Q: The target is an LprI family lysozyme inhibitor from Psychrobacter, possibly just one domain: MNNKKWLIGIGVTLGIMMNNVSAQNSEYCDREKYDTASLKQCGMKDLKMEKEKLDQVYKKLMSTLDSENKKLLKISQLAWVDFSKKDCVFQTDWETGTMGPLMSISCETGVTEDRRKSLEDRLTFELEYN

The starting binder is a nanobody, numbered sequentially: EVQLVESGGGLVQPGGSLRLSCAASGRTSSILIMGWFRQAPGQEREFVALILWFGGYTDYSDSAKGRFTISRDNAKNTVYLQMNSLKPEDTGVYFCAARTIGSREFSYWGQGTQVTVSS

Backbone model:
């Protein structure tokens, strides 16, 4: 499947948040359908949207920082990407069947939202004290 | 860590409708599943509906299917239960509950809201 340059990680300009589609558009999400594939597509769409929001905040924050702090933020973000993916696998590893993948995607979406809010807090600080 | 507050209960005639709300606050990013449960006097608490916080998966008890709809507004951190075609046997205290990342059980509960369907 060549379906996506959108891996479960952040697929935007960060370059390290990664991670193949078809005659079907992977952005399609019919919330009226309850088969496993449709539910997974809706979960992946929600995750993709939250990752895009995080990337926008990351880019804005990067633009406010001096060179030393840009390096520190990049290192921090690399570590966060690796940690968040692995931790969500661990935190949902007891869930089997069709719920397992859906729970893991929901976990990643929630922790991505949390990271975005954390970076937004730092961005607010930088904009007030620049 | 997660606080839940229900609202929207009340007295309604058979065949009527109510919409319950559950506002979540605190560490809402840790929420994985939200659910509605109910308890009639002298009865055990029973499952009504659940929703996966992201992705929109829902499930219902047999008694709720076709009459009740669970939905969410993530911008407001709020879950709704639309209850239609209400029956006297739907009477009880309705509780909102949250299951968080890493837990197998619903660990956070609201105080409940009374729904009374009088014949």
């Amino acid at each position: 499947m060549n379906n996506k340059k959108w891996l479960i990680g952040i697929g935007v300009t960060l370059g390290i948040m990664m991670n193949n589609v078809s005659a079907q558009n992977s952005e399609y999400c019919d919330r009226e359908k309850y088969d496993t594939a449709s539910l997974k597509q809706c979960g992946m769409k929600d995750l993709k949207m939250e990752k895009e929001k995080l990337d926008q905040v990351y880019k804005k924050l990067m633009s406010t920082l001096d060179s030393e702090n840009k390096k520190l933020l990049k290192i921090s973000q690399l570590a966060w990407v690796d940690f968040s993916k692995k931790d969500c696998v661990f935190q949902t590893d007891w869930e089997t069947g069709t719920m397992g993948p859906l729970m893991s995607i929901s976990c990643e979406t929630g922790v991505t939202e949390d990271r975005r809010k954390s970076l937004e807090d730092r961005l607010t600080f930088e904009l007030e004290y620049n | 860590e997660v606080q839940l507050v229900e609202s929207g209960g009340g007295l309604v005639q058979p065949g009527g409708s109510l919409r319950l709300s559950c506002a979540a606050s605190g560490r809402t990013s840790s929420i994985l599943i939200m659910g509605w449960f109910r308890q009639a006097p002298g009865q055990e608490r029973e499952f009504v509906a659940l929703i996966l916080w992201f992705g929109g998966y829902t499930d219902y008890s047999d008694s709720a299917k076709g009459r009740f709809t669970i939905s969410r507004d993530n911008a407001k951190n709020t879950v709704y239960l639309q209850m239609n075609s209400l029956k006297p046997e739907d009477t009880g205290v309705y509780f909102c509950a949250a299951r968080t990342i890493g837990s197998r059980e619903f660990s956070y509960w609201g105080q409940g809201t009374q729904v009374t369907v009088s014949s």

A: Every effect described here comes from computed structures and their predicted interfaces, and none is confirmed by experiment.

Q: The starting design is our reference. Its CDR3 residue I101 rests against the target's Q91 and C107. Does I101E make a better binder?

A: No, a poorer one is predicted. The candidate has no reliable pose, perhaps because this spot suits a hydrophobic side chain better than a charge.

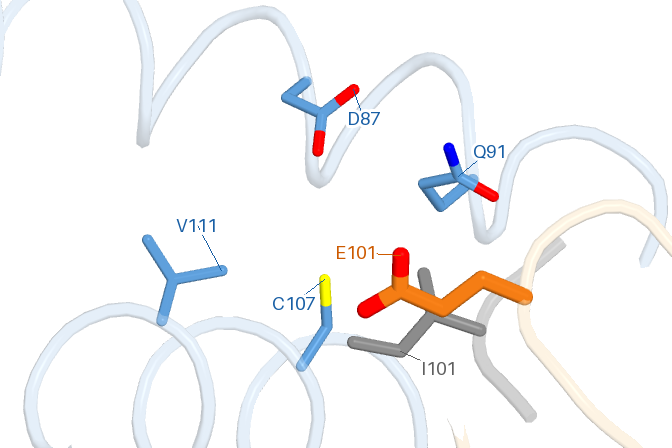
I101E near Q91 and C107, with the old side chain gray, the new one orange and target residues blue. In every panel, a dashed line is a polar contact in that particular model; a bond that most other predictions lack is treated as absent in the text.

Q: In CDR2, F54 lies against the target's S106, T109 and G110, with a backbone hydrogen bond to S106. Is F54R worth making?

A: Probably, yes. A large gain in binding is predicted, and this becomes the reference. R54 hydrogen-bonds to both the side chain and backbone of S106 while still touching T109. The binder shifts, giving up its bonds from G55 and R72 to the target's D46. A long side chain with a polar tip seems to suit this polar helix face.

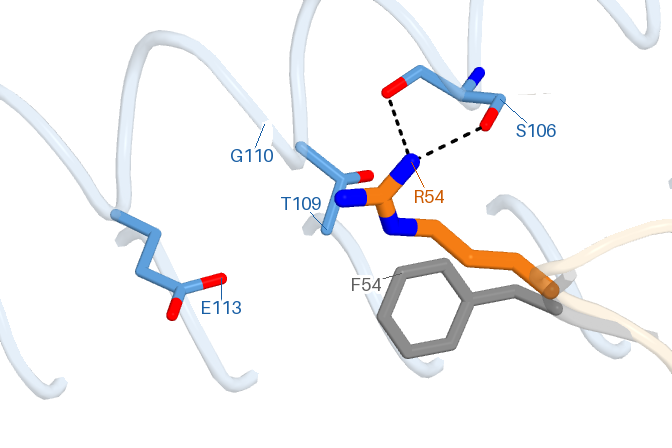
F54R beside the target's S106, T109, G110 and E113.

Q: Y57 in CDR2 leans on the target's L39. Should Y57L count as a gain-of-binding substitution?

A: No, it loses much of its predicted binding, and its placement becomes uncertain. Leucine is hydrophobic too, so the ring's size or shape may be what matters.

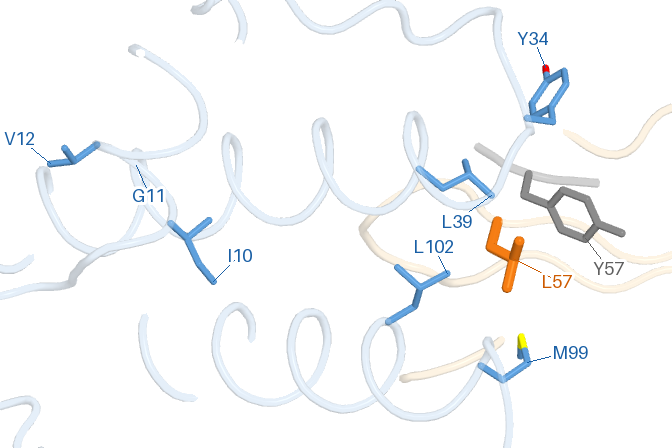
Y57L near the target's Y34, L39, M99 and L102.

Q: I31 in CDR1 grazes the target's S106, and G102 in CDR3 grazes Q91 and W94. Is the binder better with I31L and G102D?

A: No, it is modelled as far poorer, with no dependable pose. Replacing glycine could strain the loop, but the two effects cannot be separated.

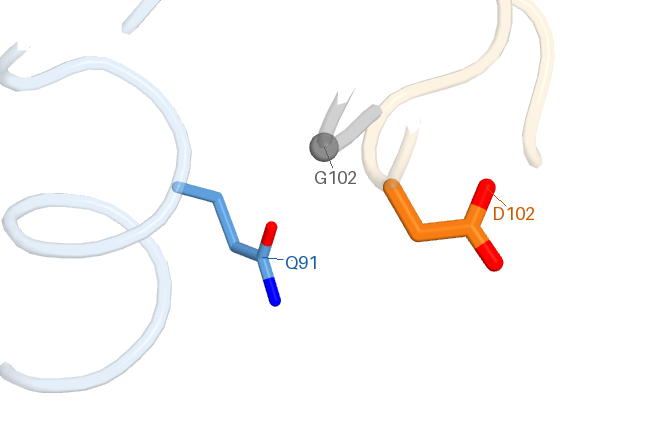
G102D beside the target's Q91.

Q: I33 in CDR1 sits against the target's M103. Is I33W worthwhile?

A: Probably not; binding is predicted to fall sharply. No convincing complex emerges, possibly because tryptophan is too bulky here.

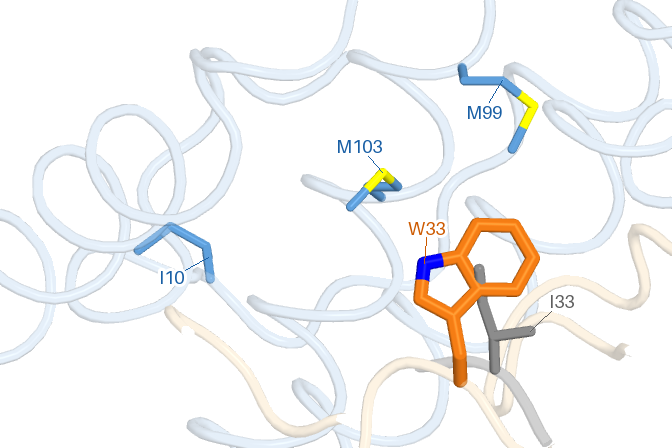
I33W near the target's M99 and M103.

Q: D59 in CDR2 has no consistent target contact, and S103 in CDR3 only brushes W94. Do D59Q and S103I gain binding?

A: No, the predicted loss is large, and the pose is unreliable. Such slight original contacts don't explain it.

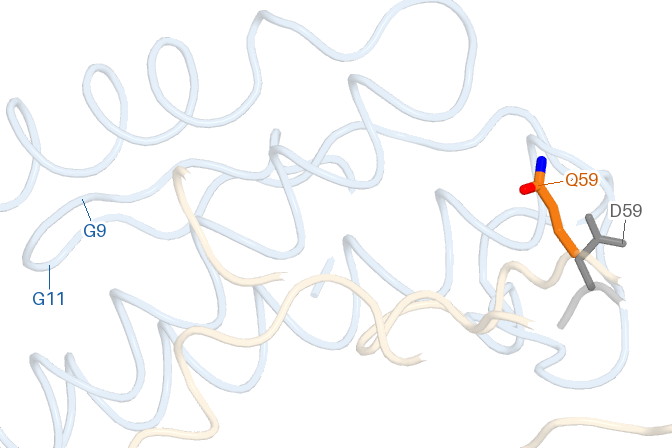
D59Q near the target's G9 and G11.

Q: In CDR1, L32 touches the target's M103 and S106, and I33 touches M103, while CDR3's S103 brushes W94. Do L32E, I33W and S103G make a better binder?

A: No, a much poorer one is expected, without a settled pose. I33W did as badly alone, so this says little about the others, although a charge against methionine is generally unfavorable.

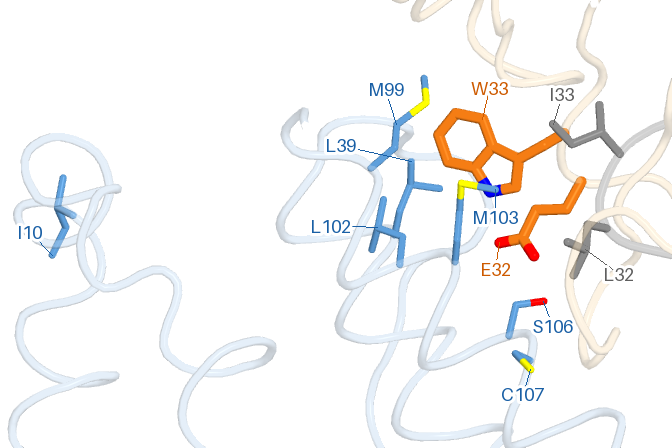
L32E and I33W near the target's M99, M103 and S106.

Q: CDR1's S29 meets the target's G110 and E113 and hydrogen-bonds to D114, while I31 skims S106. CDR2's L52 contacts M99 and M103. Are S29T, I31V and L52N worth trying?

A: Probably not; predicted binding drops steeply and the binder cannot be placed with confidence. A polar asparagine against methionines is one suspect, but no substitution is isolated.

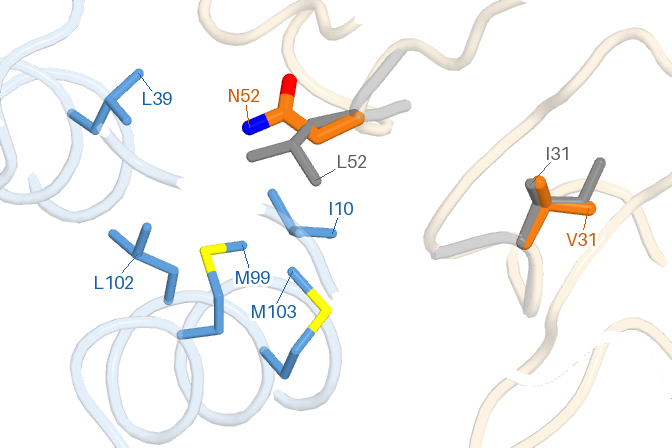
L52N and I31V near the target's M99, L102 and M103.

Q: In CDR2, G55 lightly touches the target's Y34 and L39, and G56 just reaches Y34. Is G55L with G56P a gain-of-binding variant?

A: Yes, it gains predicted binding and becomes the reference. In a shifted pose, L55 nestles against L39, C42, G43 and L102, and P56 against Y34 and L39. Together they probably cover a hydrophobic patch that the glycines left open, and proline may stiffen the loop.

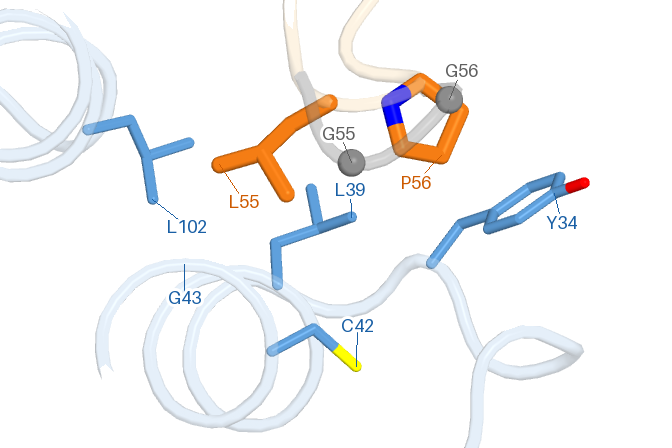
G55L and G56P against the target's Y34, L39, C42, G43 and L102.

Q: CDR1's L32 now contacts the target's M103, S106 and C107. CDR2's R54 hydrogen-bonds to S106, touches T109 and forms a salt bridge with E113. Do L32F and R54Y give a better binder?

A: Yes, the model favors it, and both carry forward. F32 lies on M99, M103 and S106, while Y54 stretches along S106, T109 and G110 and hydrogen-bonds to E113. As the binder shifts, P56 picks up R31 and C42 and Y57 picks up Y34, though R27 loses a salt bridge to D114 and I33 leaves M103. Aromatic rings generally pack well on methionine, and tyrosine combines a ring with a polar tip, so either could contribute.

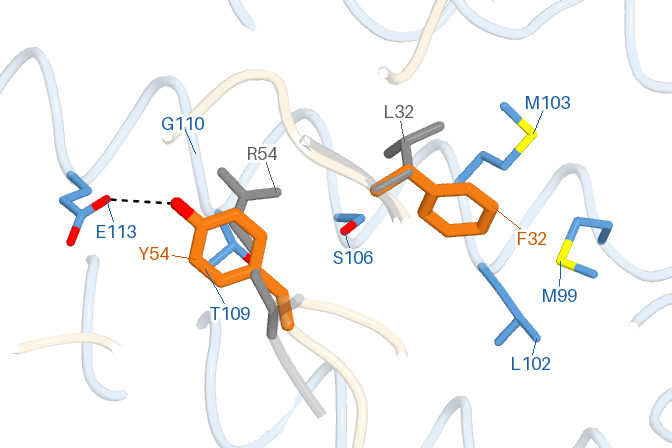
L32F and R54Y beside the target's M99, M103, S106, T109, G110 and E113.

Q: CDR2's L55 rests on the target's L102. In CDR3, R99 grazes L7 and W94, and I101 contacts M103 and C107. Are L55R, R99V and I101S worth making?

A: Probably not; a large fall in binding is predicted, with no trustworthy pose. Making two hydrophobic contact residues polar may be responsible, though R99V could also matter.

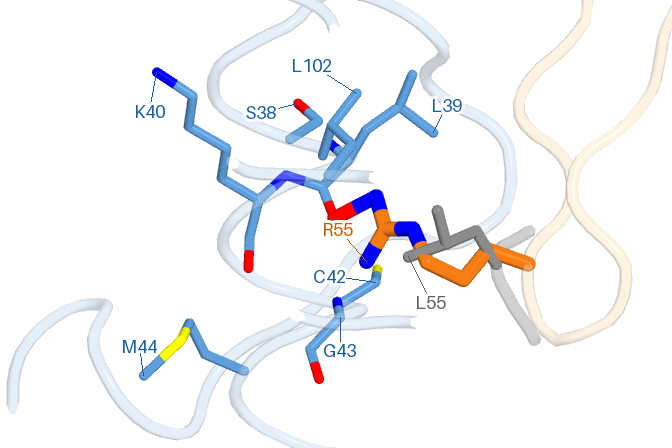
L55R near the target's L39, C42, G43 and L102.

Q: CDR1's I33 and CDR2's L52 now lack stable target contacts, while CDR3's I101 touches M103 and C107. Do I33A, L52F and I101V gain binding?

A: Yes, a gain is computed, and this is the new reference. The pose moves, F52 reaches M99, V101 keeps C107, and A33 stays clear of the target. The new ring contact may help, perhaps with alanine making room, but the credit cannot be divided.

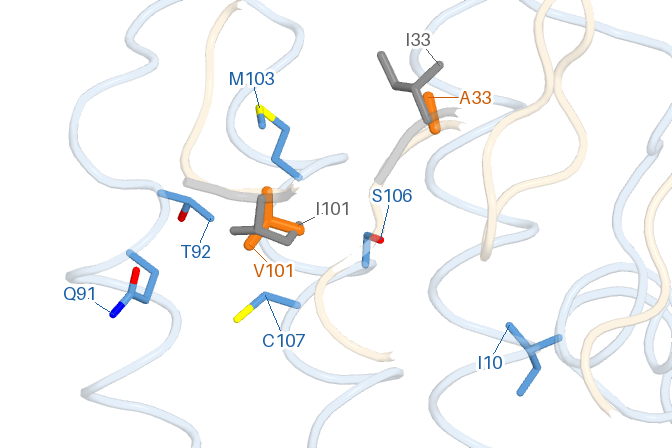
I101V and I33A near the target's Q91, M103 and C107.

Q: CDR3's S103 skims the target's W94 and M103. Is the S103G candidate a better binder?

A: No, the two are predicted to be on par, so the reference stays. Glycine skims the same residues despite a shift in pose, suggesting that the serine side chain adds little.

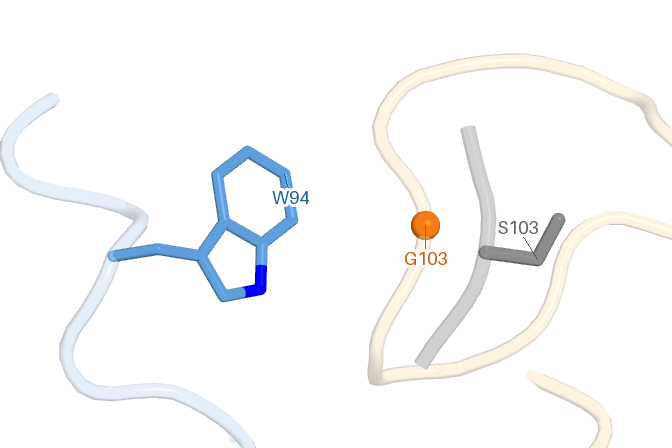
S103G beside the target's W94.

Q: CDR2's Y54 lies along the target's S106, T109 and G110 and hydrogen-bonds to E113. Is Y54I worthwhile?

A: Probably not; binding is expected to fall sharply. In an altered pose, I54 keeps S106 and T109 but loses G110 and E113. It appears too short, and it has no polar tip.

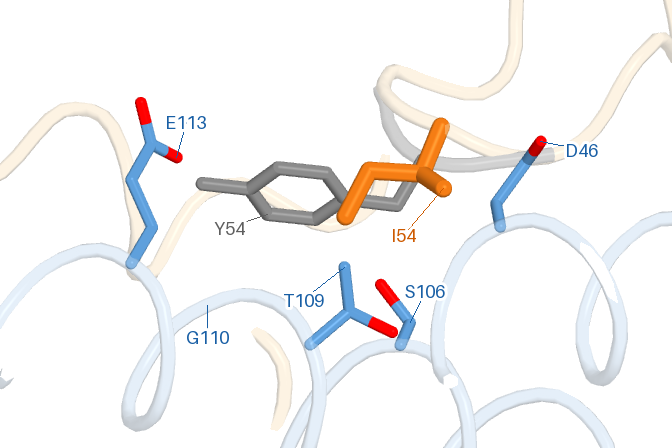
Y54I beside the target's S106, T109, G110 and E113.

Q: In CDR2, L55 touches the target's L102, and P56 touches R31, L39 and C42. Should L55F with P56G count as a gain?

A: No, it loses predicted binding. The pose changes and F55 contacts L39, G43, L102 and I105, but G56 makes no lasting contact and the binder's T58 loses its hydrogen bonds to Y34. Proline's packing and rigidity may outweigh a larger neighbor, though neither substitution is tested alone.

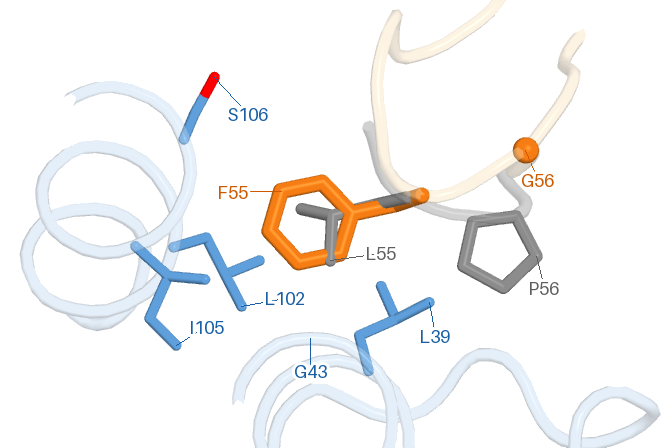
L55F and P56G near the target's L39, G43, L102 and I105.

Q: CDR1's F32 covers the target's M99, M103 and S106. Does F32A make a better binder?

A: No, it is predicted to be poorer. A32 only grazes M103 and S106. The binder shifts and F52 picks up M103, apparently without making up for the missing ring.

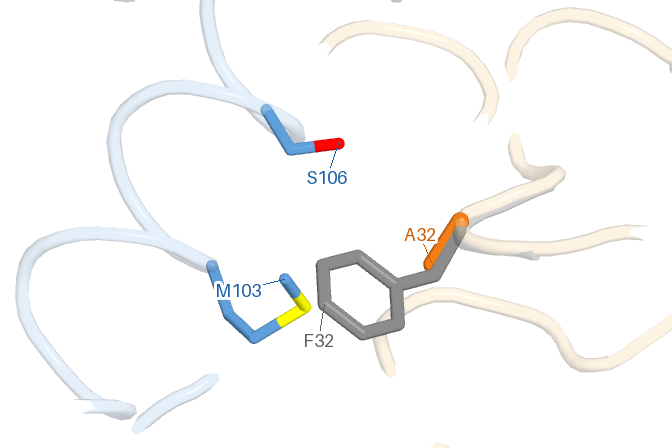
F32A beside the target's M103 and S106.

Q: Is Y54T worth trying, at the CDR2 tyrosine that spans the target's S106, T109, G110 and E113?

A: Probably not; a large loss of binding is predicted. T54 hydrogen-bonds to S106 and touches T109, but misses G110 and E113. Since isoleucine also does badly, reach seems to matter, and a hydroxyl alone is not enough.

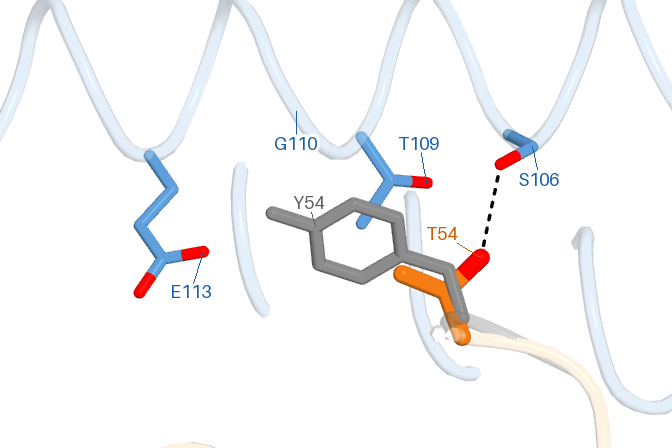
Y54T beside the target's S106, T109, G110 and E113.

Q: CDR1's S29 touches the target's G110 and hydrogen-bonds to D114. Is S29N a gain-of-binding substitution?

A: No, it is neutral in the prediction, and the reference stays. N29 rests against G110 and D114 without the hydrogen bond, so that bond seems dispensable.

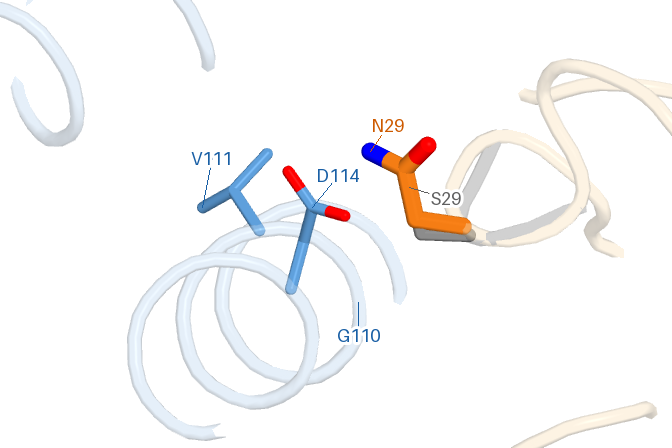
S29N near the target's G110, V111 and D114.

Q: Which design is best overall?

A: The one carrying L32F, I33A, L52F, F54Y, G55L, G56P and I101V. It has a confidently modelled interface and is predicted to bind far better than the start: EVQLVESGGGLVQPGGSLRLSCAASGRTSSIFAMGWFRQAPGQEREFVALIFWYLPYTDYSDSAKGRFTISRDNAKNTVYLQMNSLKPEDTGVYFCAARTVGSREFSYWGQGTQVTVSS

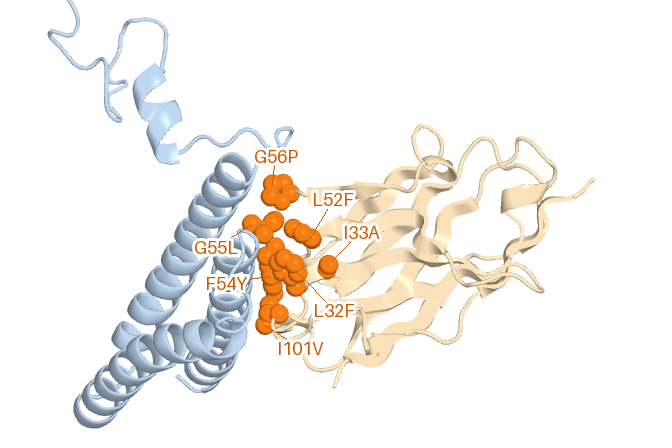
The final complex, with the target pale blue, the binder pale orange and side chains that differ from the start as orange spheres.

Q: What does this target want from a binder?

A: The predictions favor a largely hydrophobic surface led by CDR2. Binder position 54 needs a long side chain with a polar tip, such as tyrosine or arginine, running past the target's S106 and T109 toward E113. Aromatic rings at 32 and 52 suit the patch formed by M99 and M103. Leucine, proline and tyrosine at 55 to 57 cover L102, C42, L39 and Y34, with T58 hydrogen-bonding to Y34. In CDR3, a branched hydrophobic residue at 101 meets C107, and R104 rests on W94. Binder positions 29 and 103 tolerate the modest swaps to asparagine and glycine, respectively.

The predictions disfavor short, branched side chains at 54, alanine at 32, leucine at 57, tryptophan at 33 and glutamate at 101. With less certainty, because those substitutions come in groups, they also argue against polar residues at 52 and 55 and against losing P56.